# Reading a minibinder's interface with a PemK/MazF toxin

A phenylalanine projects from a short helix at one side of this site, offering a greasy foothold on a largely polar surface. The target is a type II toxin-antitoxin system toxin of the PemK/MazF family from Bacillales, and the binder is a 70-residue miniprotein. All the structures and shifts in binding described here are computed rather than measured.

Target sequence: MSKYSIGEIYDVEVEFDERDGRAKTRPVVIIDVKNGDPIVVLVAALTGQGPKNPPTFFDQYKVALKDWKQAGLKKESFVKSSKTYTFDASSLRTYRGTLSEEDLLMVISNVSNNAESFKLSN

Starting binder sequence: DEEEYEIELKFKLEDGNIIYVNVDFVKKGGYIFIQFEIISESGSDFDYEEIKEMAKSTEEYKSLLKLLQQ

Co-folded model of the target and the binder:
């Protein structure tokens, strides 16, 4: 039985490309579970990486969270769907909270639309 | 307190593949953490490490990294 549900937020250590094996803890949202293994997207603070004016290519992958405080986040935040991660079922350790239904629907819709766009563009 | 910065880059490869790159910089406690997000416009295959090196060679990347290291 999977212990993870879509819309749950966990802290996870993510290895950075240019940080010599060092990891930094970042919040992630579960968007799917396959064979007990969560598939996630990163959460980022809105003030550092929010949508641009005029919009840029990556803004289509950014979903602002309306109910970020209720979800257990410390700051106004958005989800980045431009990269997904798959973890082993035991890898997600610290539960933070759960997205509101409205925020989850926006995230899932964004992920689905981008997956279709990616396929059509290929 | 952590500070987050990003740059966005666009490359056109010799095969015509258009590659978008977002480079996230996170500065915390004197450490700089860098993550690449790389998307082919067409969804075609690309060499991830090759694109990373192209991004690191840009003046945008070099200038921001130098600024953050001060």
């Amino acid at each position: 039985m999977s212990k993870y549900s879509i819309g749950e937020i966990y802290d996870v250590e993510v290895e950075f490309d240019e940080r010599d094996g060092r990891a930094k803890t970042r919040p992630v949202v579960i968007i799917d579970v396959k064979n007990g293994d969560p598939i996630v997207v990163l959460v980022a603070a809105l003030t550092g990486q929010g949508p641009k004016n005029p919009p840029t290519f990556f803004d289509q992958y950014k979903v602002a969270l309306k109910d970020w405080k209720q979800a257990g986040l410390k700051k106004e935040s958005f989800v980045k769907s431009s990269k997904t991660y798959t973890f082993d079922a035991s890898s997600l350790r610290t539960y933070r909270g759960t997205l509101s239904e409205e925020d989850l629907l926006m995230v899932i819709s964004n992920v689905s639309n981008n997956a279709e766009s990616f396929k059509l563009s290929n | 307190d952590e500070e987050e910065y990003e740059i966005e880059l666009k490359f056109k490869l010799e095969d015509g593949n258009i590659i978008y790159v977002n480079v996230d910089f996170v500065k915390k406690g004197g450490y700089i953490f860098i993550q690449f997000e790389i998307i082919s416009e067409s969804g075609s295959d690309f060499d991830y490490e090759e694109i990373k090196e192209m991004a690191k060679s840009t003046e945008e990347y070099k200038s921001l990294l130098k600024l953050l290291q001060q």

That phenylalanine is the target's Phe58, which the binder's Tyr20 and Ile39 cover along with its neighbor Phe57. The binder's third strand runs beside the target loop carrying Phe16, Asp17 and Glu18, while glutamates on and just before its first strand meet the target's Lys24, Arg26, Lys52 and Lys62. Every change is made in the binder and judged against the reference, the best design so far.

## Glu2 to Phe, Glu4 to Met, Ile32 to Leu and Phe33 to Met

In summary, this design is a predicted setback. Glu2 and Glu4 give up salt bridges to the target's Lys24 and Arg26, while Met33 keeps the old contacts and Leu32 gains a backbone hydrogen bond to the target's Asp20. Replacing charge with grease beside basic residues is the likeliest cost.

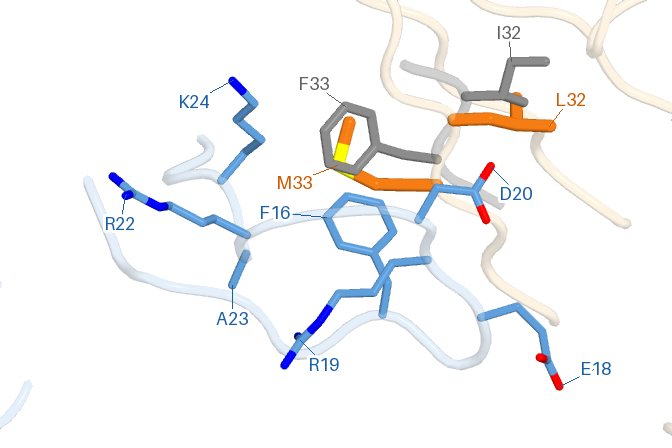
Phe33 to Met and Ile32 to Leu near the target's Phe16, Asp20 and Lys24, with old side chains gray, new ones orange and target residues blue. The close-ups each come from a single predicted structure, whose polar contacts are dashed; the description keeps to bonds found in a majority of the models.

## Glu4 to Arg, Glu8 to Lys, Asp24 to Glu and Gln35 to Glu

Honestly, this looks like a step backward in predicted binding, and the binder cannot be placed reliably. Glu4 and Glu8 had paired with the target's Arg26 and Lys52, so reversing their charges plausibly turns attraction into repulsion.

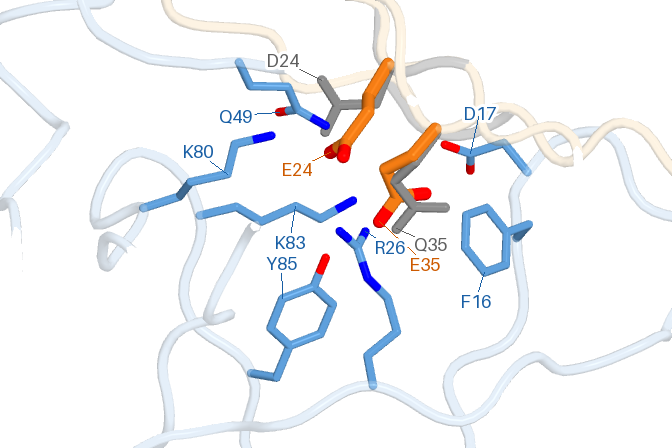
Gln35 to Glu and Asp24 to Glu, laid onto the earlier pose, near the target's Asp17, Lys80 and Tyr85.

## Glu4 to Leu, Tyr20 to Phe, Asn22 to Phe and Tyr48 to Glu

All told, the variant is predicted to bind far more weakly, with no trustworthy placement. Leu4 cannot pair with the target's Arg26, and Glu48 puts an acid where tyrosine hydrogen-bonded to the target's Asp17. Either could outweigh anything the new phenylalanines offer beside the target's Phe58.

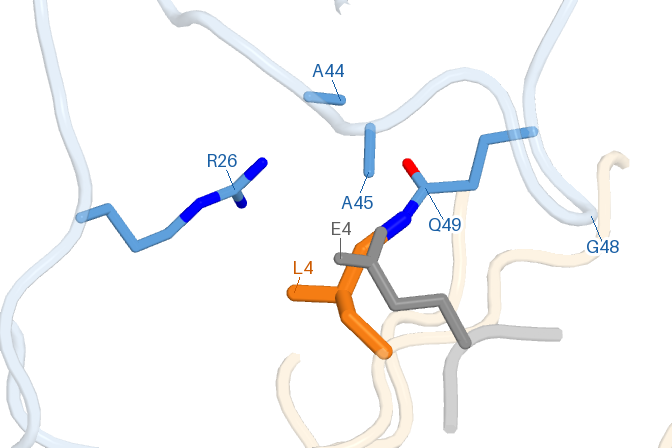
Glu4 to Leu near the target's Arg26 and Gln49.

## Glu8 to Asp

Relative to the reference, predicted binding improves, and Asp8 is carried forward. The shorter acid on the first strand keeps the salt bridge to the target's Lys52 and the hydrogen bond to its Thr56, while drawing back from its Phe58 and Asp59. Less repulsion from Asp59 may help, although contacts elsewhere also rearrange.

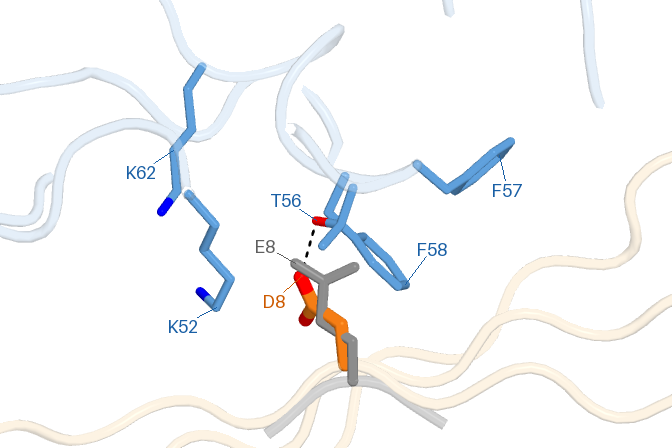
Glu8 to Asp beside the target's Lys52, Thr56 and Phe58.

## Phe33 to Met

Compared with the reference, this change produces about equivalent predicted binding, so Phe33 stays. Methionine still lies against the target's Phe16 and Lys24, trading its Arg22 for Arg19. This third-strand position apparently needs no ring, which also points suspicion at the other changes in the first design.

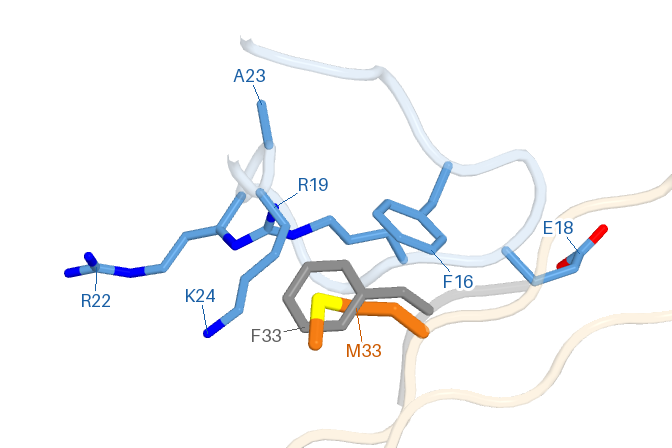
Phe33 to Met among the target's Phe16, Arg19, Arg22 and Lys24.

## Glu37 to Ala and Phe46 to Met

The prediction here is a setback. Glu37 had hydrogen-bonded to the target's Ser82 and rested against its Phe58 and Lys83, which alanine only grazes. Loop residue 46 hardly meets the target either way, so lost contact at 37 is the simpler explanation, though an effect on the binder's fold is possible.

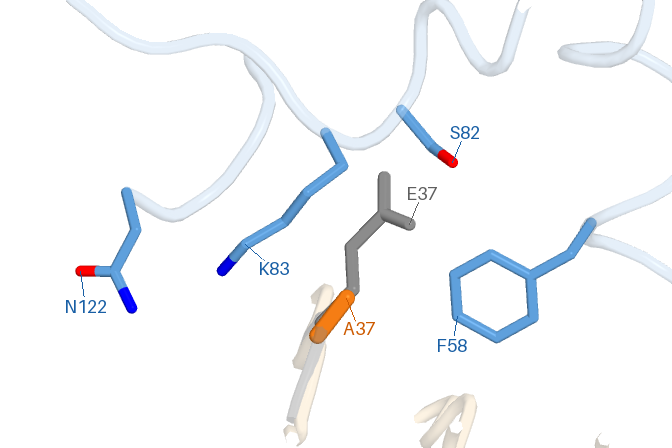
Glu37 to Ala near the target's Phe58, Ser82 and Lys83.

## Glu2 to Lys and Ile39 to Leu

Frankly, this looks like a long step backward in the prediction, and no dependable complex emerges. Lys2 puts a positive charge where glutamate paired with the target's Lys24. Leu39 alters the branching of a side chain fitted against the target's Phe57 and Phe58, so either change could be responsible.

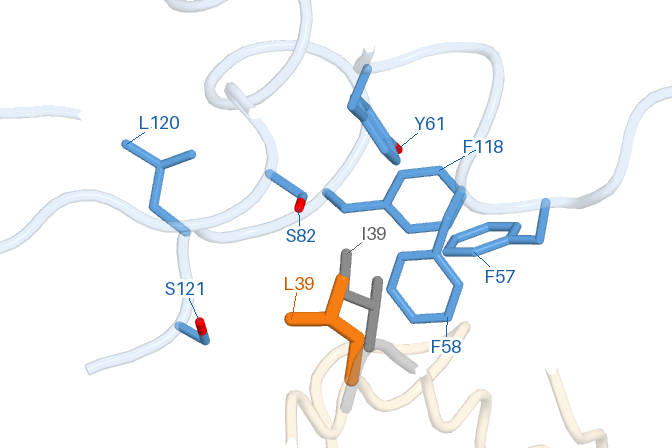
Ile39 to Leu beside the target's Phe57, Phe58 and Tyr61.

## Asp24 to Arg, Gln35 to Val, Glu37 to Lys and Ile38 to Val

Altogether, the variant is expected to bind much more weakly, and its position is uncertain. Arg24 and Lys37 bring positive charge to spots that faced the target's Arg26 and Lys83. Val35 also cannot make glutamine's hydrogen bonds to the target's Lys83 and Tyr85.

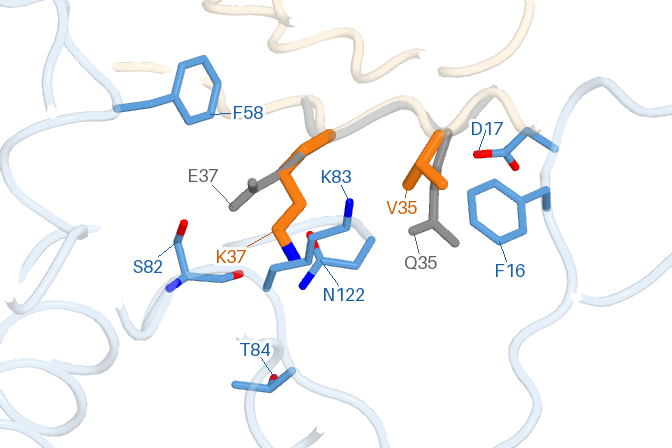
Glu37 to Lys and Gln35 to Val, laid onto the earlier pose, near the target's Phe16, Ser82 and Lys83.

## Glu2 to Ala, Phe36 to His, Glu37 to Arg and Gly43 to Trp

Against the reference, predicted binding deteriorates sharply, leaving no convincing arrangement to inspect. Ala2 removes the acid that met the target's Lys24, and Arg37 probably sits badly beside its Lys83. His36 may also unsettle the strand where it meets the target's Asp17.

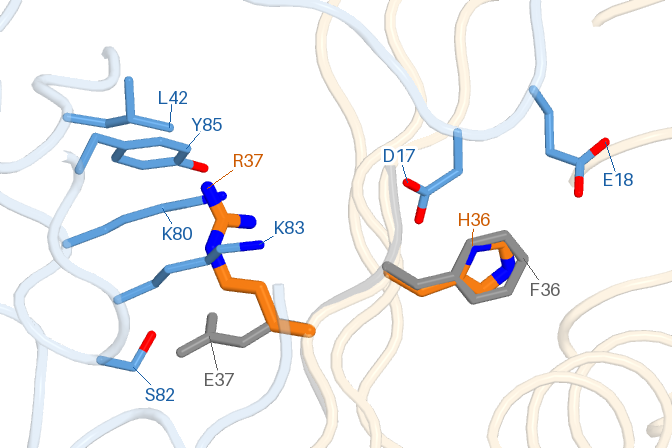
Glu37 to Arg and Phe36 to His near the target's Asp17, Ser82 and Lys83.

## Glu2 to Arg, Gln35 to Arg, Phe36 to Val and Tyr48 to Phe

These changes produce far looser predicted binding, again without a reliable placement. The arginines replace partners of the target's Lys24 and Lys83, making repulsion a reasonable suspect. The other two changes trim side chains near the target's Asp17.

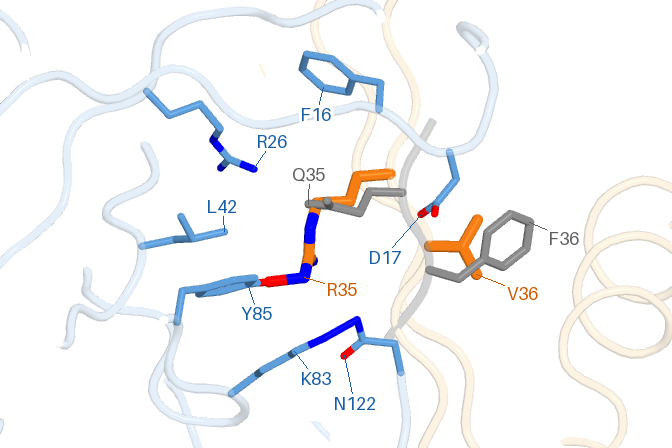
Gln35 to Arg and Phe36 to Val near the target's Asp17, Lys83 and Tyr85.

## Val21 to Ile, Asp24 to Tyr, Phe33 to Leu and Gly43 to Glu

In short, this is a large predicted setback. Tyr24, on the second strand, spreads across the target's Phe16, Arg26 and Gln49 but forfeits aspartate's salt bridge to Arg26. The binder's Glu4 loses its hold on Arg26 and Gln49 too, suggesting that the ring crowds a polar network.

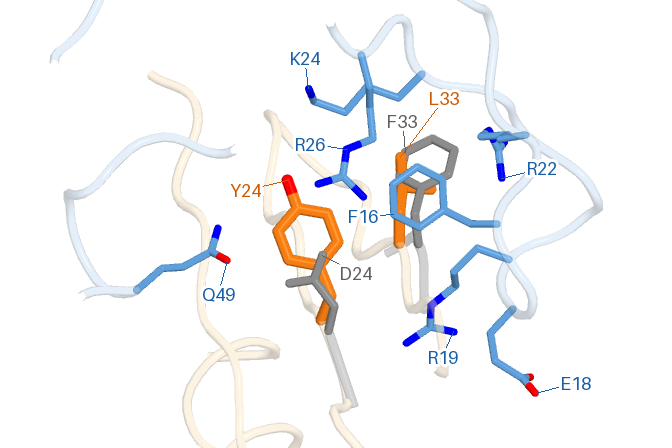
Phe33 to Leu and Asp24 to Tyr near the target's Phe16, Arg26 and Gln49.

## Asp8 to Glu and Glu37 to Asp

This pair looks like a step backward in predicted binding. Glu8 again approaches the target's Asp59, while Asp37 keeps the hydrogen bond to the target's Ser82 but no longer reaches its Phe58. The result fits the earlier preference for Asp8, though Asp37 may contribute.

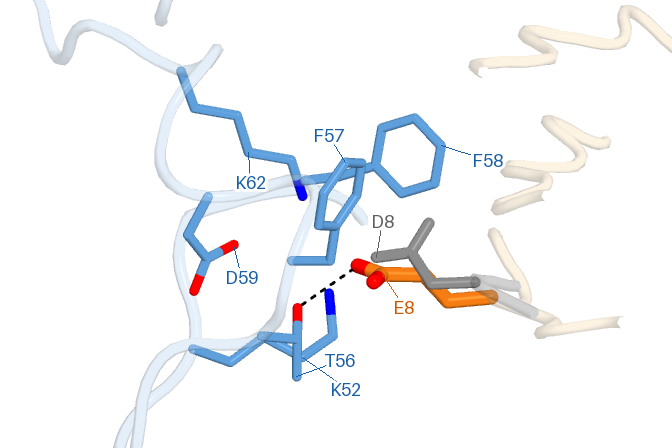
Asp8 to Glu near the target's Lys52, Thr56 and Asp59.

## Glu37 to Thr and Lys52 to Thr

Overall, the variant is predicted to bind more strongly and becomes the reference. Thr37 still rests against the target's Ser82 and Lys83, though without the hydrogen bond, and the binder's helix residue 52 loses its salt bridge to the target's Glu18. These losses do not explain a gain. It may come from the binder's Glu4, which now reaches the target's Lys75 and Gly48 backbone.

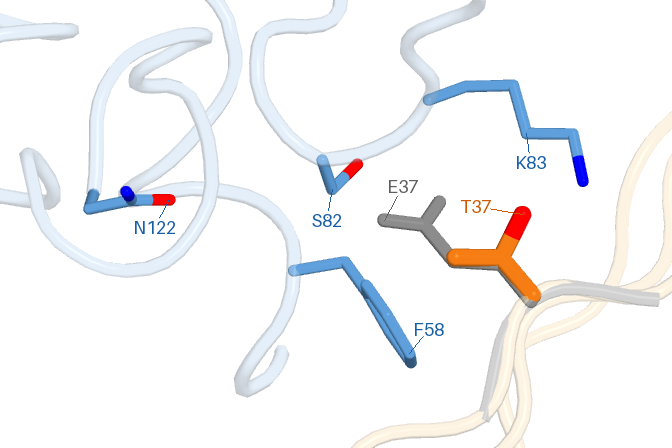
Glu37 to Thr beside the target's Ser82 and Lys83.

## Glu2 to Leu, Tyr5 to Glu, Ile32 to His and Gln35 to Val

Relative to the new reference, predicted binding deteriorates badly, and the binder shifts on the target. Leu2 abandons the target's Lys24, and Val35 loses hydrogen bonds to the target's Arg26, Tyr85 and Glu15 backbone. Stripping these polar anchors probably matters more than changing the peripheral residues 5 and 32.

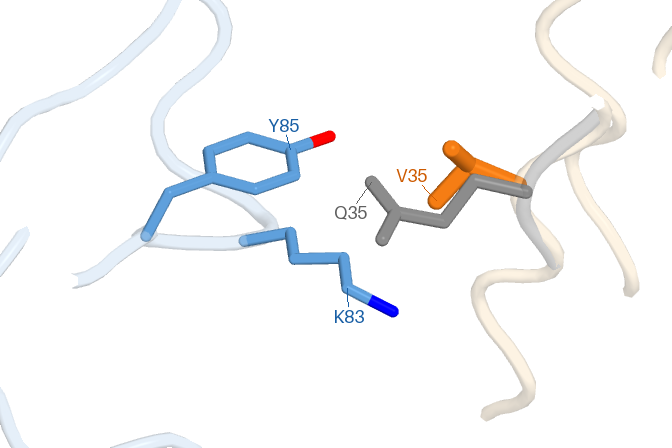
Gln35 to Val near the target's Lys83 and Tyr85, with the old binder laid onto the new pose.

## Val21 to Asn, Val26 to Gln, Tyr31 to Lys and Phe33 to Ala

This set produces looser predicted binding. Gln26 and Ala33 still touch the target's Phe16 but let go of its Lys24, and both Lys31 and Ala33 lose its Arg22. The long stems of those basic residues seem to need some bulk against them.

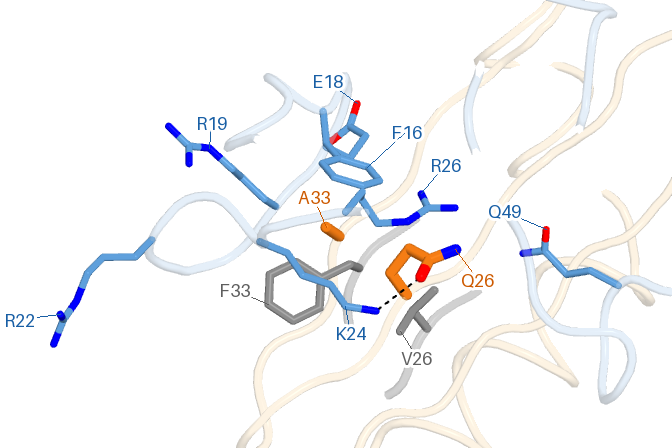
Phe33 to Ala and Val26 to Gln near the target's Phe16, Arg22 and Lys24.

## Lys28 to Asp, Phe33 to Tyr, Gln35 to Asp and Asp45 to Pro

The prediction amounts to an improvement, and all four changes are carried forward. Asp28 replaces a like charge beside the target's Lys24 with a salt bridge, and Asp35 pairs with the target's Lys83 despite lying near its Asp17. Tyr33 preserves the ring's contacts, while Pro45 makes no steady contact. Better charge matching is the likely reason, though no change is tested alone.

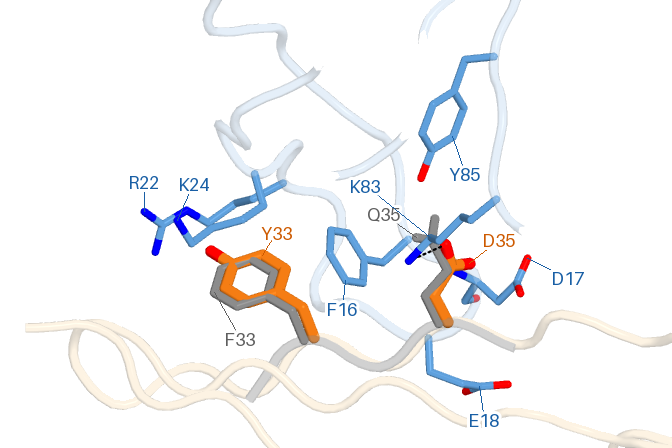
Gln35 to Asp and Phe33 to Tyr near the target's Phe16, Lys24 and Lys83.

## Glu6 to Phe, Asp8 to Glu, Asp24 to Pro and Tyr33 to Arg

Honestly, this looks like a major step backward in predicted binding. Phe6 and Pro24 remove salt bridges to the target's Lys62, Lys80 and Lys83, and Arg33 sets a positive charge beside its Arg22. Proline may also distort the second strand. Asp8 and Glu8 both lie near the target's Asp59 here, so repulsion there is at best a partial account of their difference.

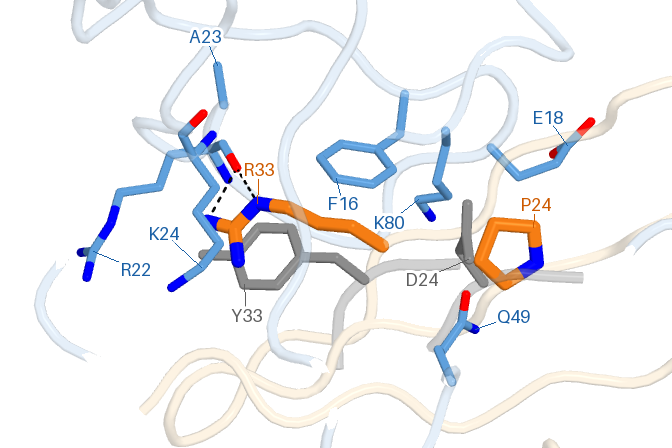
Tyr33 to Arg and Asp24 to Pro near the target's Phe16, Arg22 and Lys80.

## What this target asks of a binder

The best design carries Asp8, Asp28, Tyr33, Asp35, Thr37, Pro45 and Thr52. Its predicted binding is far better than the starting design's, and its interface is modelled with confidence.

Final binder sequence: DEEEYEIDLKFKLEDGNIIYVNVDFVKDGGYIYIDFTIISESGSPFDYEEITEMAKSTEEYKSLLKLLQQ

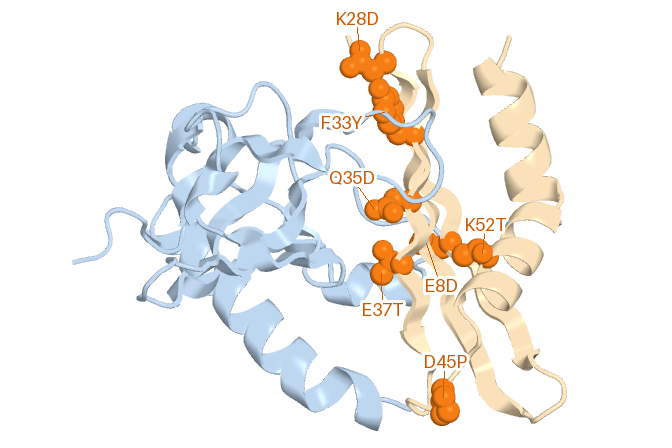
The final complex, with the target pale blue, the binder pale orange and side chains that differ from the start as orange spheres.

The predictions favor an acidic sheet face. The binder's Glu2, Glu4, Glu6, Asp24, Asp28 and Asp35 together meet the target's Lys24, Arg26, Lys62, Lys75, Lys80 and Lys83. At binder position 8, by the target's Thr56, aspartate is preferred to glutamate.

Around these charges, the binder's Tyr20 and Ile39 cover the target's Phe57 and Phe58, and its Val26 and Tyr33 cover the target's Phe16. Position 33 appears to suit a substantial uncharged side chain, and position 37 accepts a compact threonine. Backbone hydrogen bonds from binder residues 34 and 36 hold the target's Asp17 and Glu18, supported by the binder's Tyr48 and Lys56.

The predictions argue against adding positive charge to this face, replacing its salt-bridging acids with hydrophobic residues, or cutting positions 33 and 37 down to alanine. Most designs combine several changes, so these patterns are firmer than the verdict on any single residue.